# Reshaping a nanobody's interface with a JAB domain-containing protein

The surface that this nanobody covered on its target, a JAB domain-containing protein, included a largely hydrophobic helix, the loop leading into it, and a second helix bearing methionines and polar side chains. The binder's CDR1, CDR2 and framework lay against the first helix, while its long CDR3 reached across all three elements.

Target sequence: MKLIDTPIKLNFLKLITRLSLLNNCEICGLGVKNSLFFLKNIAPDKKTGFLVDPIDYFGIFNKSKIDFCFHSHPEGSCNPSSMDIEMSQNALIDFLIFSVRDKKFSLYNPVREETIYFSI

Starting nanobody: DVQLVESGGGLVHPGGSLRLSCAASGRTSSIMAMGWFRQAPGKDREFVAAIDWSDGSTYYADSVQGRFTISRDNDKNSVYLQMNSLKPEDTAVYYCAALAQRRGGGRYGPYLYWGRGTQVTVSS

Folding the sequences together gives this model.
Amino acid sequence: MKLIDTPIKLNFLKLITRLSLLNNCEICGLGVKNSLFFLKNIAPDKKTGFLVDPIDYFGIFNKSKIDFCFHSHPEGSCNPSSMDIEMSQNALIDFLIFSVRDKKFSLYNPVREETIYFSI
Amino acid sequence: DVQLVESGGGLVHPGGSLRLSCAASGRTSSIMAMGWFRQAPGKDREFVAAIDWSDGSTYYADSVQGRFTISRDNDKNSVYLQMNSLKPEDTAVYYCAALAQRRGGGRYGPYLYWGRGTQVTVSS
């Protein structure tokens, strides 16, 4: 497995990978400084999207500088969808996407409007 | 898409009260929660209050707990913020926010919509 430099800590990537592989549904959460917050996915169809408890989202979103939002794609690529891009631009937060199928990450930066791809 | 329009801001003396309103229009069936944030000059935007659209659960920032009450009108897609015992430090632009389910490209996820804001000034 080839490592590629990324602004996201390797131990965060390993934990996201491990938990994504243990679940058959999209997982999601936030990276804040030196912490990961895994949020319960409450979506009706957890294979094609994610929804979070909105009070958790509002509370974390406002009170801390969020470094990135993450979610997994159990059955698709890690390419950011048009919706992922819009959500990232709306929040001005990097989006980290993990493909369980391909075991690959993407990181979308909404300021530079660029996506990088990598594996661990 | 969801559009949000705030009203009810104004100037009040310390200890006074105001009631803010926010009406949502557009794809309102996608709303999961609504709430209020505020931003004072030179400060970061901060959470004030939110209400879950499915079960009506309410949440408040510590700084407003006991003084502010968020409520909703099921039929009008509207939320209200009753602000009592106002203090000078409550002076800010208050923004309505809605967290909605948004769809595109065969996928969906949370999307945050913002209103334009309404000014609240608490001054002697």

Every structure and binding outcome described here was computed, with no laboratory measurement behind it. Each mutant was compared with the parent sequence, meaning the best design up to that point. Residues are numbered sequentially along each chain, not by an antibody convention.

## Around the hydrophobic helix

The first change was L112W in CDR3, where leucine rested on target F58 and its backbone hydrogen-bonded to target N90. Predicted binding was essentially unchanged, and the leucine stayed. Tryptophan kept both contacts and added target Y57, but binder Y108 lost its contacts with target A43, D45 and L51, which may have offset the gain.

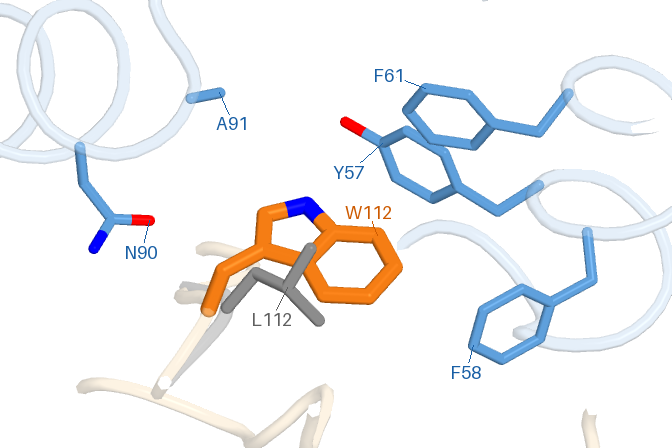
L112W near target Y57, F58, F61 and N90, with the old side chain in gray, the new one in orange and target residues in blue. Here and below, any dashes link polar atoms that lie close in one sampled model; the text counts only contacts that most of the models share.

G109E replaced a CDR3 glycine that only grazed target F50, L51, M83 and M87. The change was predicted to weaken binding. No reliable bound arrangement emerged, perhaps because this hydrophobic spot could not accommodate a larger, charged residue.

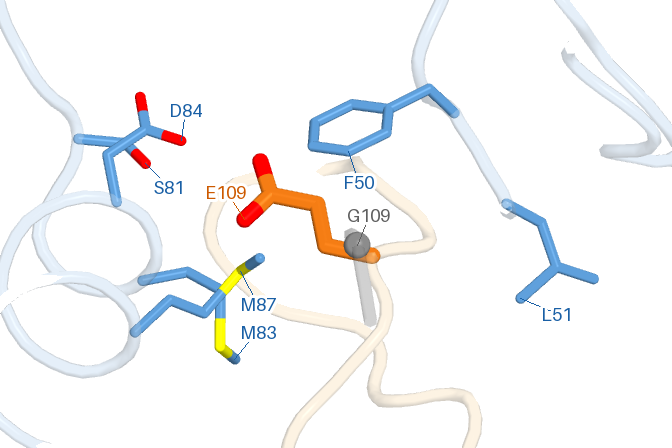
G109E among target F50, L51, M83, D84 and M87.

In CDR1, A33P altered an alanine lying against target P54. This mutant was a poorer predicted binder, and its placement was uncertain. Proline restricts the backbone and lacks an amide hydrogen, so it may have distorted the base of the loop.

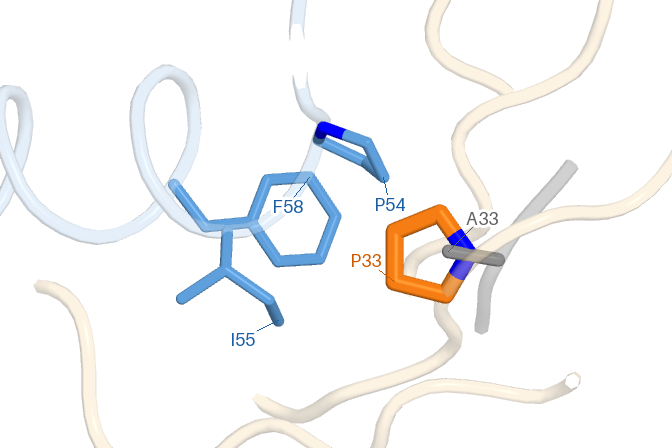
A33P beside target P54, I55 and F58.

## The middle of CDR3

Binder G104, which lightly brushed target S82 and M83, became asparagine in G104N. The change was predicted to strengthen binding and entered the parent sequence. Asparagine packed against target S82, M83 and E86 and hydrogen-bonded to E86, suggesting that a side chain here engaged underused helix surface. Elsewhere, binder P110 gained contact with target Y57, while binder Y111 lost target M87.

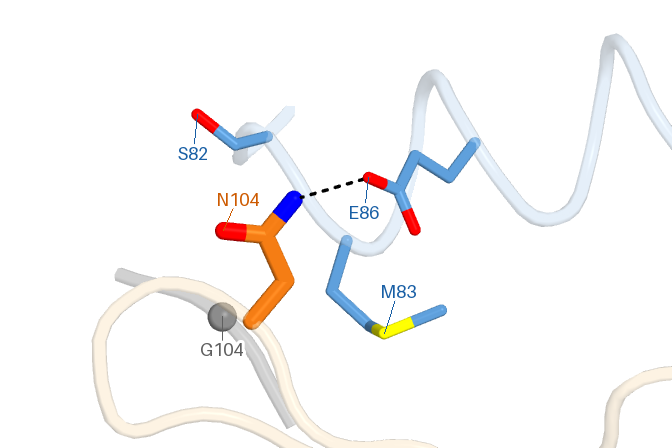
G104N against target S82, M83 and E86.

The next mutant combined N104G, removing that asparagine from the helix, with R107H, replacing an arginine salt-bridged to target E26. It was a much poorer predicted binder, with no dependable model of the complex. Reversing the earlier gain probably explained only part of so large a loss: histidine is shorter than arginine and mostly neutral, making it an unlikely substitute in the salt bridge.

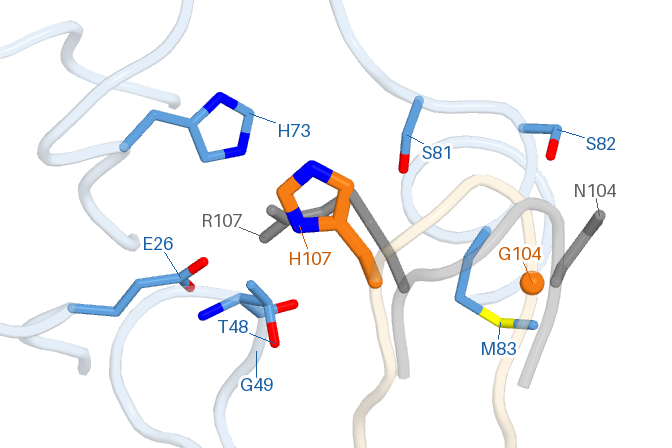
R107H and N104G with target E26, T48, H73, S82 and M83.

## The CDR2 face and its CDR3 partners

A50V enlarged a CDR2 alanine that touched target F58. The result was a better predicted binder, which became the parent sequence. Valine still met F58, while binder D52 gained target I55, and binder Y59 gained target G59 and a hydrogen bond to target N62. Although CDR3 lost some packing, the extra nonpolar bulk plausibly seated CDR2 more snugly on the helix.

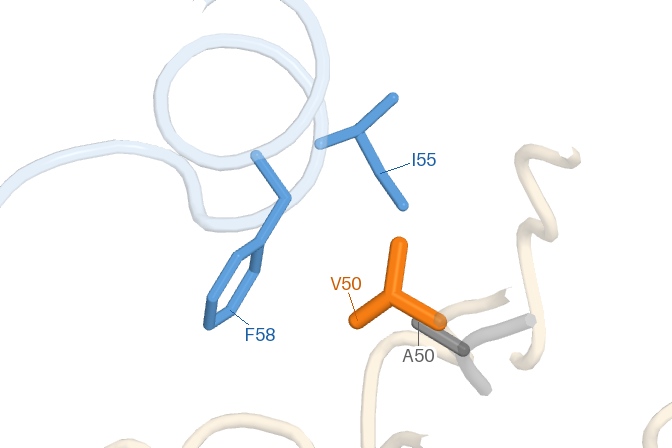
A50V facing target I55 and F58.

T58P and G109I came together, at a CDR2 threonine that skimmed target I55 and the glycine near target F50, L51, M83 and M87. The pair was predicted to weaken binding greatly, and the binder could not be placed reliably. Isoleucine is hydrophobic, so size or backbone shape may have mattered more than polarity at position 109, although the proline could also have been responsible.

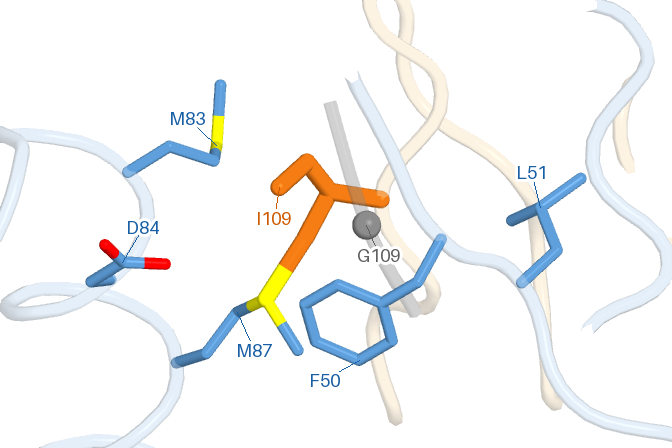
G109I surrounded by target F50, L51, M83, D84 and M87.

V50S replaced the valine on target F58, while R102N replaced a CDR3 arginine that lay on target M83 and formed a salt bridge with target E86. Predicted binding fell sharply, leaving no trustworthy structure. Losing nonpolar packing and a charge pair could both have hurt, but their effects were not separated.

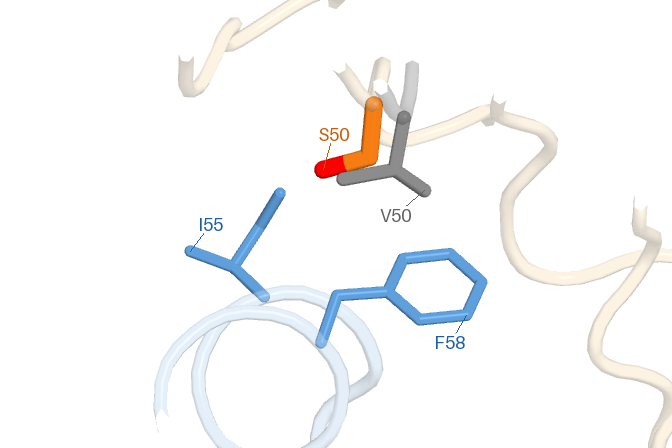
V50S next to target I55 and F58.

R102Q and R107L exchanged two binder arginines, the first touching target M83 and E86, the second target E26, T48 and H73. This mutant was a far poorer predicted binder. Its contacts could not be assigned with confidence, but neither new side chain was charged, so the missing salt bridges were a likely cause.

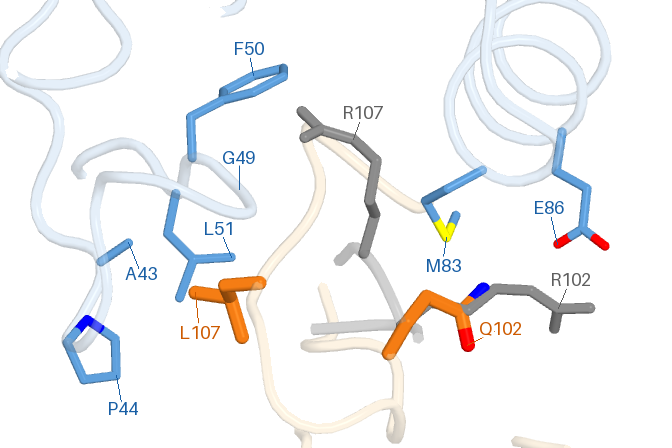
R107L and R102Q, overlaid on the parent's bound position, with target P44, F50, L51, M83 and E86.

## Where CDR3 met the helices and the target loop

N104E changed the asparagine that touched target S82 and M83 and hydrogen-bonded to target E86; alongside it, L112V shortened the leucine on target F58. Together they were predicted to strengthen binding, and both were carried forward. Valine packed on target Y57 and F61 and kept the backbone bond to target N90. Binder V50 gained target I55, binder A97 gained target F58, and the backbone of binder F47 bonded to target N62, while the recent gains at binder D52 and Y59 disappeared.

Glutamate retained the asparagine's packing but lost its hydrogen bond and put a negative charge near target E86, so its contacts did not explain the improvement. The smaller valine may have let the interface settle differently, but neither change was tested alone.

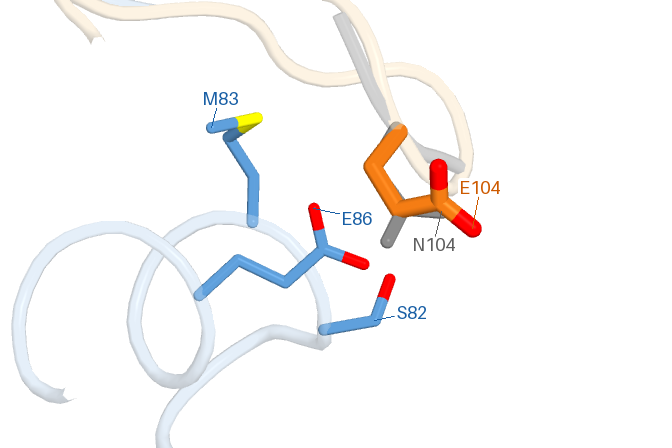
N104E alongside target S82, M83 and E86.

L99V and Y108M were tried next. The leucine touched target P54, Y57 and F58; the tyrosine lay along target A43, D45, T48, G49 and L51, hydrogen-bonding to the backbones of D45 and T48. A better predicted binder resulted, and both changes joined the parent sequence. Valine kept the leucine's partners. Methionine gave up the D45 bond, packed on target P44 and L51, and made backbone-to-backbone bonds with target F50 as well as T48. In the framework, binder F37 gained target N62, and binder R45 bonded to the backbone of target F61. Slimmer side chains may have allowed closer backbone pairing, though the credit belonged to the two changes jointly.

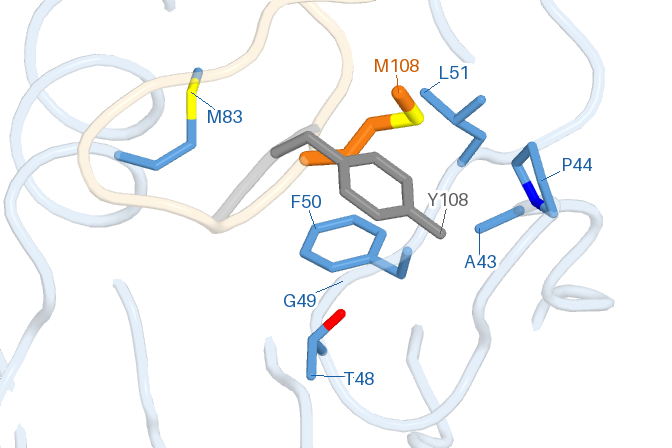
Y108M along target P44, T48, G49, F50 and L51.

## The glycine-rich stretch of CDR3 and its surroundings

G109Q put glutamine in place of the glycine that just reached target F50, L51, M83 and M87. It was predicted to weaken binding severely, and no convincing complex formed in the model. Charged, hydrophobic and neutral polar replacements had now all appeared in poorer mutants, suggesting a need for glycine's small size or backbone freedom.

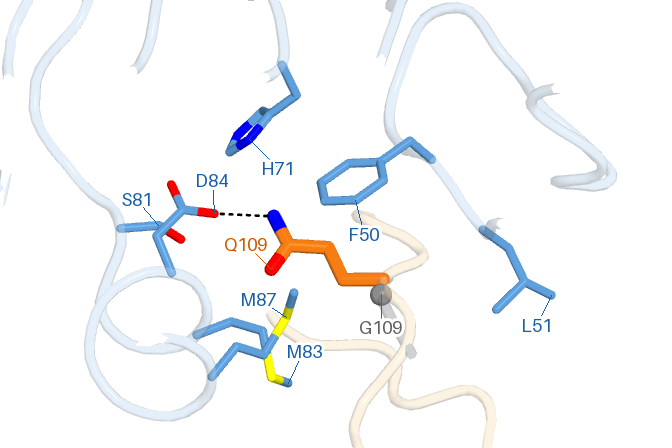
G109Q amid target F50, L51, H71, M83 and M87.

G105R and G106N replaced glycines in marginal contact with target S82 and T48, respectively. The mutant was a poorer predicted binder. Arginine found no stable partner, while the asparagine's backbone bonded to target T48. Binder E104 gained a hydrogen bond to target S82 but lost its packing on target E86, and binder R107 no longer rested on target T48. The new bonds may not have repaid the disturbance to the loop.

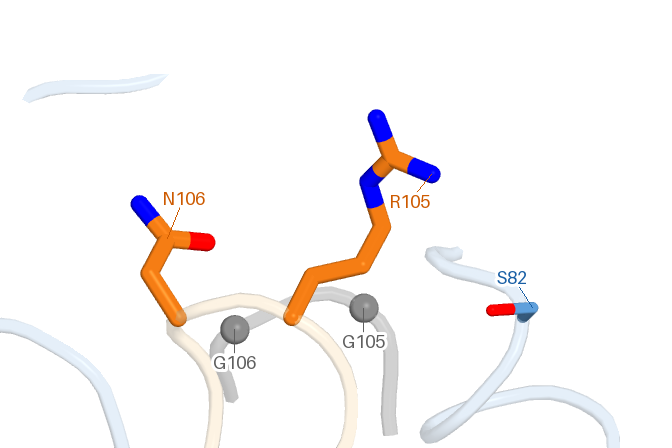
G106N and G105R near target S82.

A97V enlarged the CDR3 alanine on target F58, and G106R replaced the glycine at the edge of target T48. These changes were predicted to weaken binding substantially. With no reliable structure to inspect, crowding at the helix and strain in the loop both remained possible.

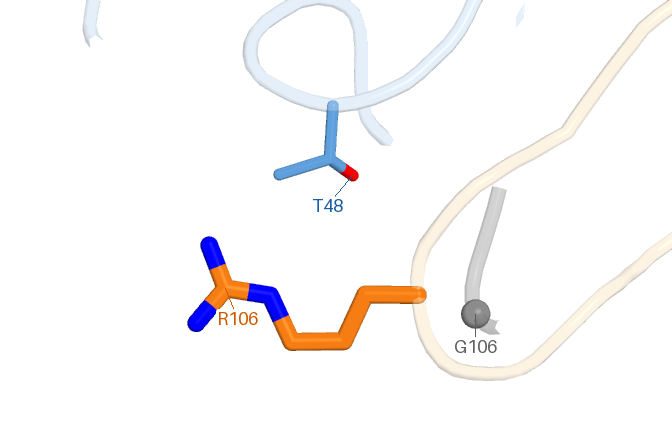
G106R close to target T48.

Y59S removed the CDR2 ring that rested on target I55, while R107Y replaced the arginine engaging target E26, T48 and H73. The combination gave a much poorer predicted binder whose position was unresolved. Serine offers little packing surface and tyrosine has no positive charge, so either could have contributed.

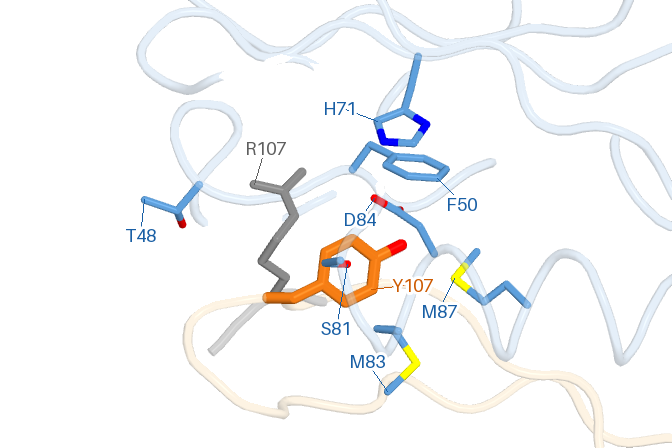
R107Y with target T48, F50, H71, M83 and D84.

R107S changed only that arginine, which had a salt bridge to target E26, packing on target T48 and H73, and a hydrogen bond to H73. The change was predicted to weaken binding. Serine touched only target M83, and binder M108 lost its backbone bond to target T48. In keeping with the histidine, leucine and tyrosine mutants, this suggested that arginine's reach and charge helped anchor the loop.

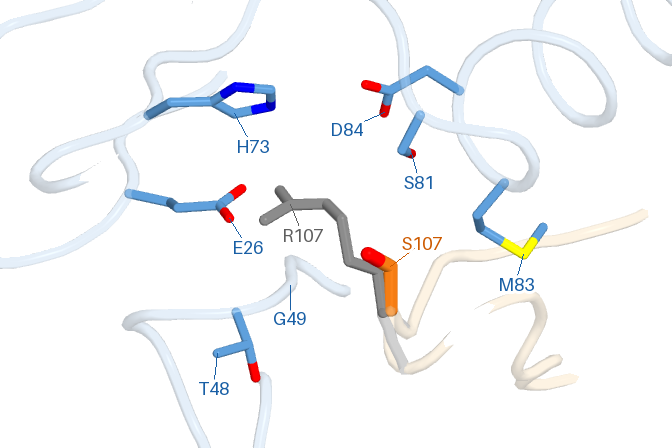
R107S with target E26, T48, H73 and M83.

## The interface as a whole

The best design carried A50V, L99V, G104E (by way of asparagine), Y108M and L112V. It was a far better predicted binder than the starting nanobody, and its interface was modelled with confidence.

Final sequence: DVQLVESGGGLVHPGGSLRLSCAASGRTSSIMAMGWFRQAPGKDREFVAVIDWSDGSTYYADSVQGRFTISRDNDKNSVYLQMNSLKPEDTAVYYCAAVAQRREGGRMGPYVYWGRGTQVTVSS

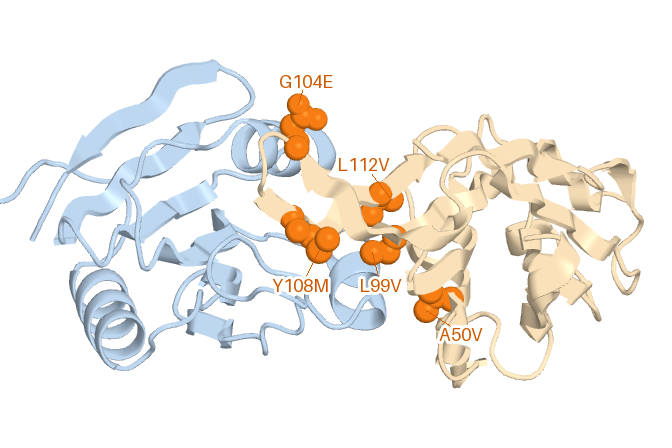
The whole final complex, with the target in pale blue, the binder in pale orange and side chains that differ from the start as orange spheres.

Against target P54, I55, Y57, F58 and F61, the predictions favored compact nonpolar side chains: binder V50, V99 and V112, supported by A33, A97 and the aromatics F37, F47, Y59 and W114. Of the valines, only V50 was tested alone. Along the target loop, the favored design used a flexible, hydrophobic M108 whose backbone paired with target T48 and F50. On the second helix, binder position 104 benefited from a polar side chain able to reach target S82, M83 and E86.

The predictions also favored long, positive side chains opposite the target's glutamates, most clearly binder R107 at target E26 and, on evidence from paired changes only, binder R102 at target E86. They argued against replacing binder R107, adding a side chain at G109 or putting proline at position 33, and, less directly, against loading binder G105 and G106 with larger residues.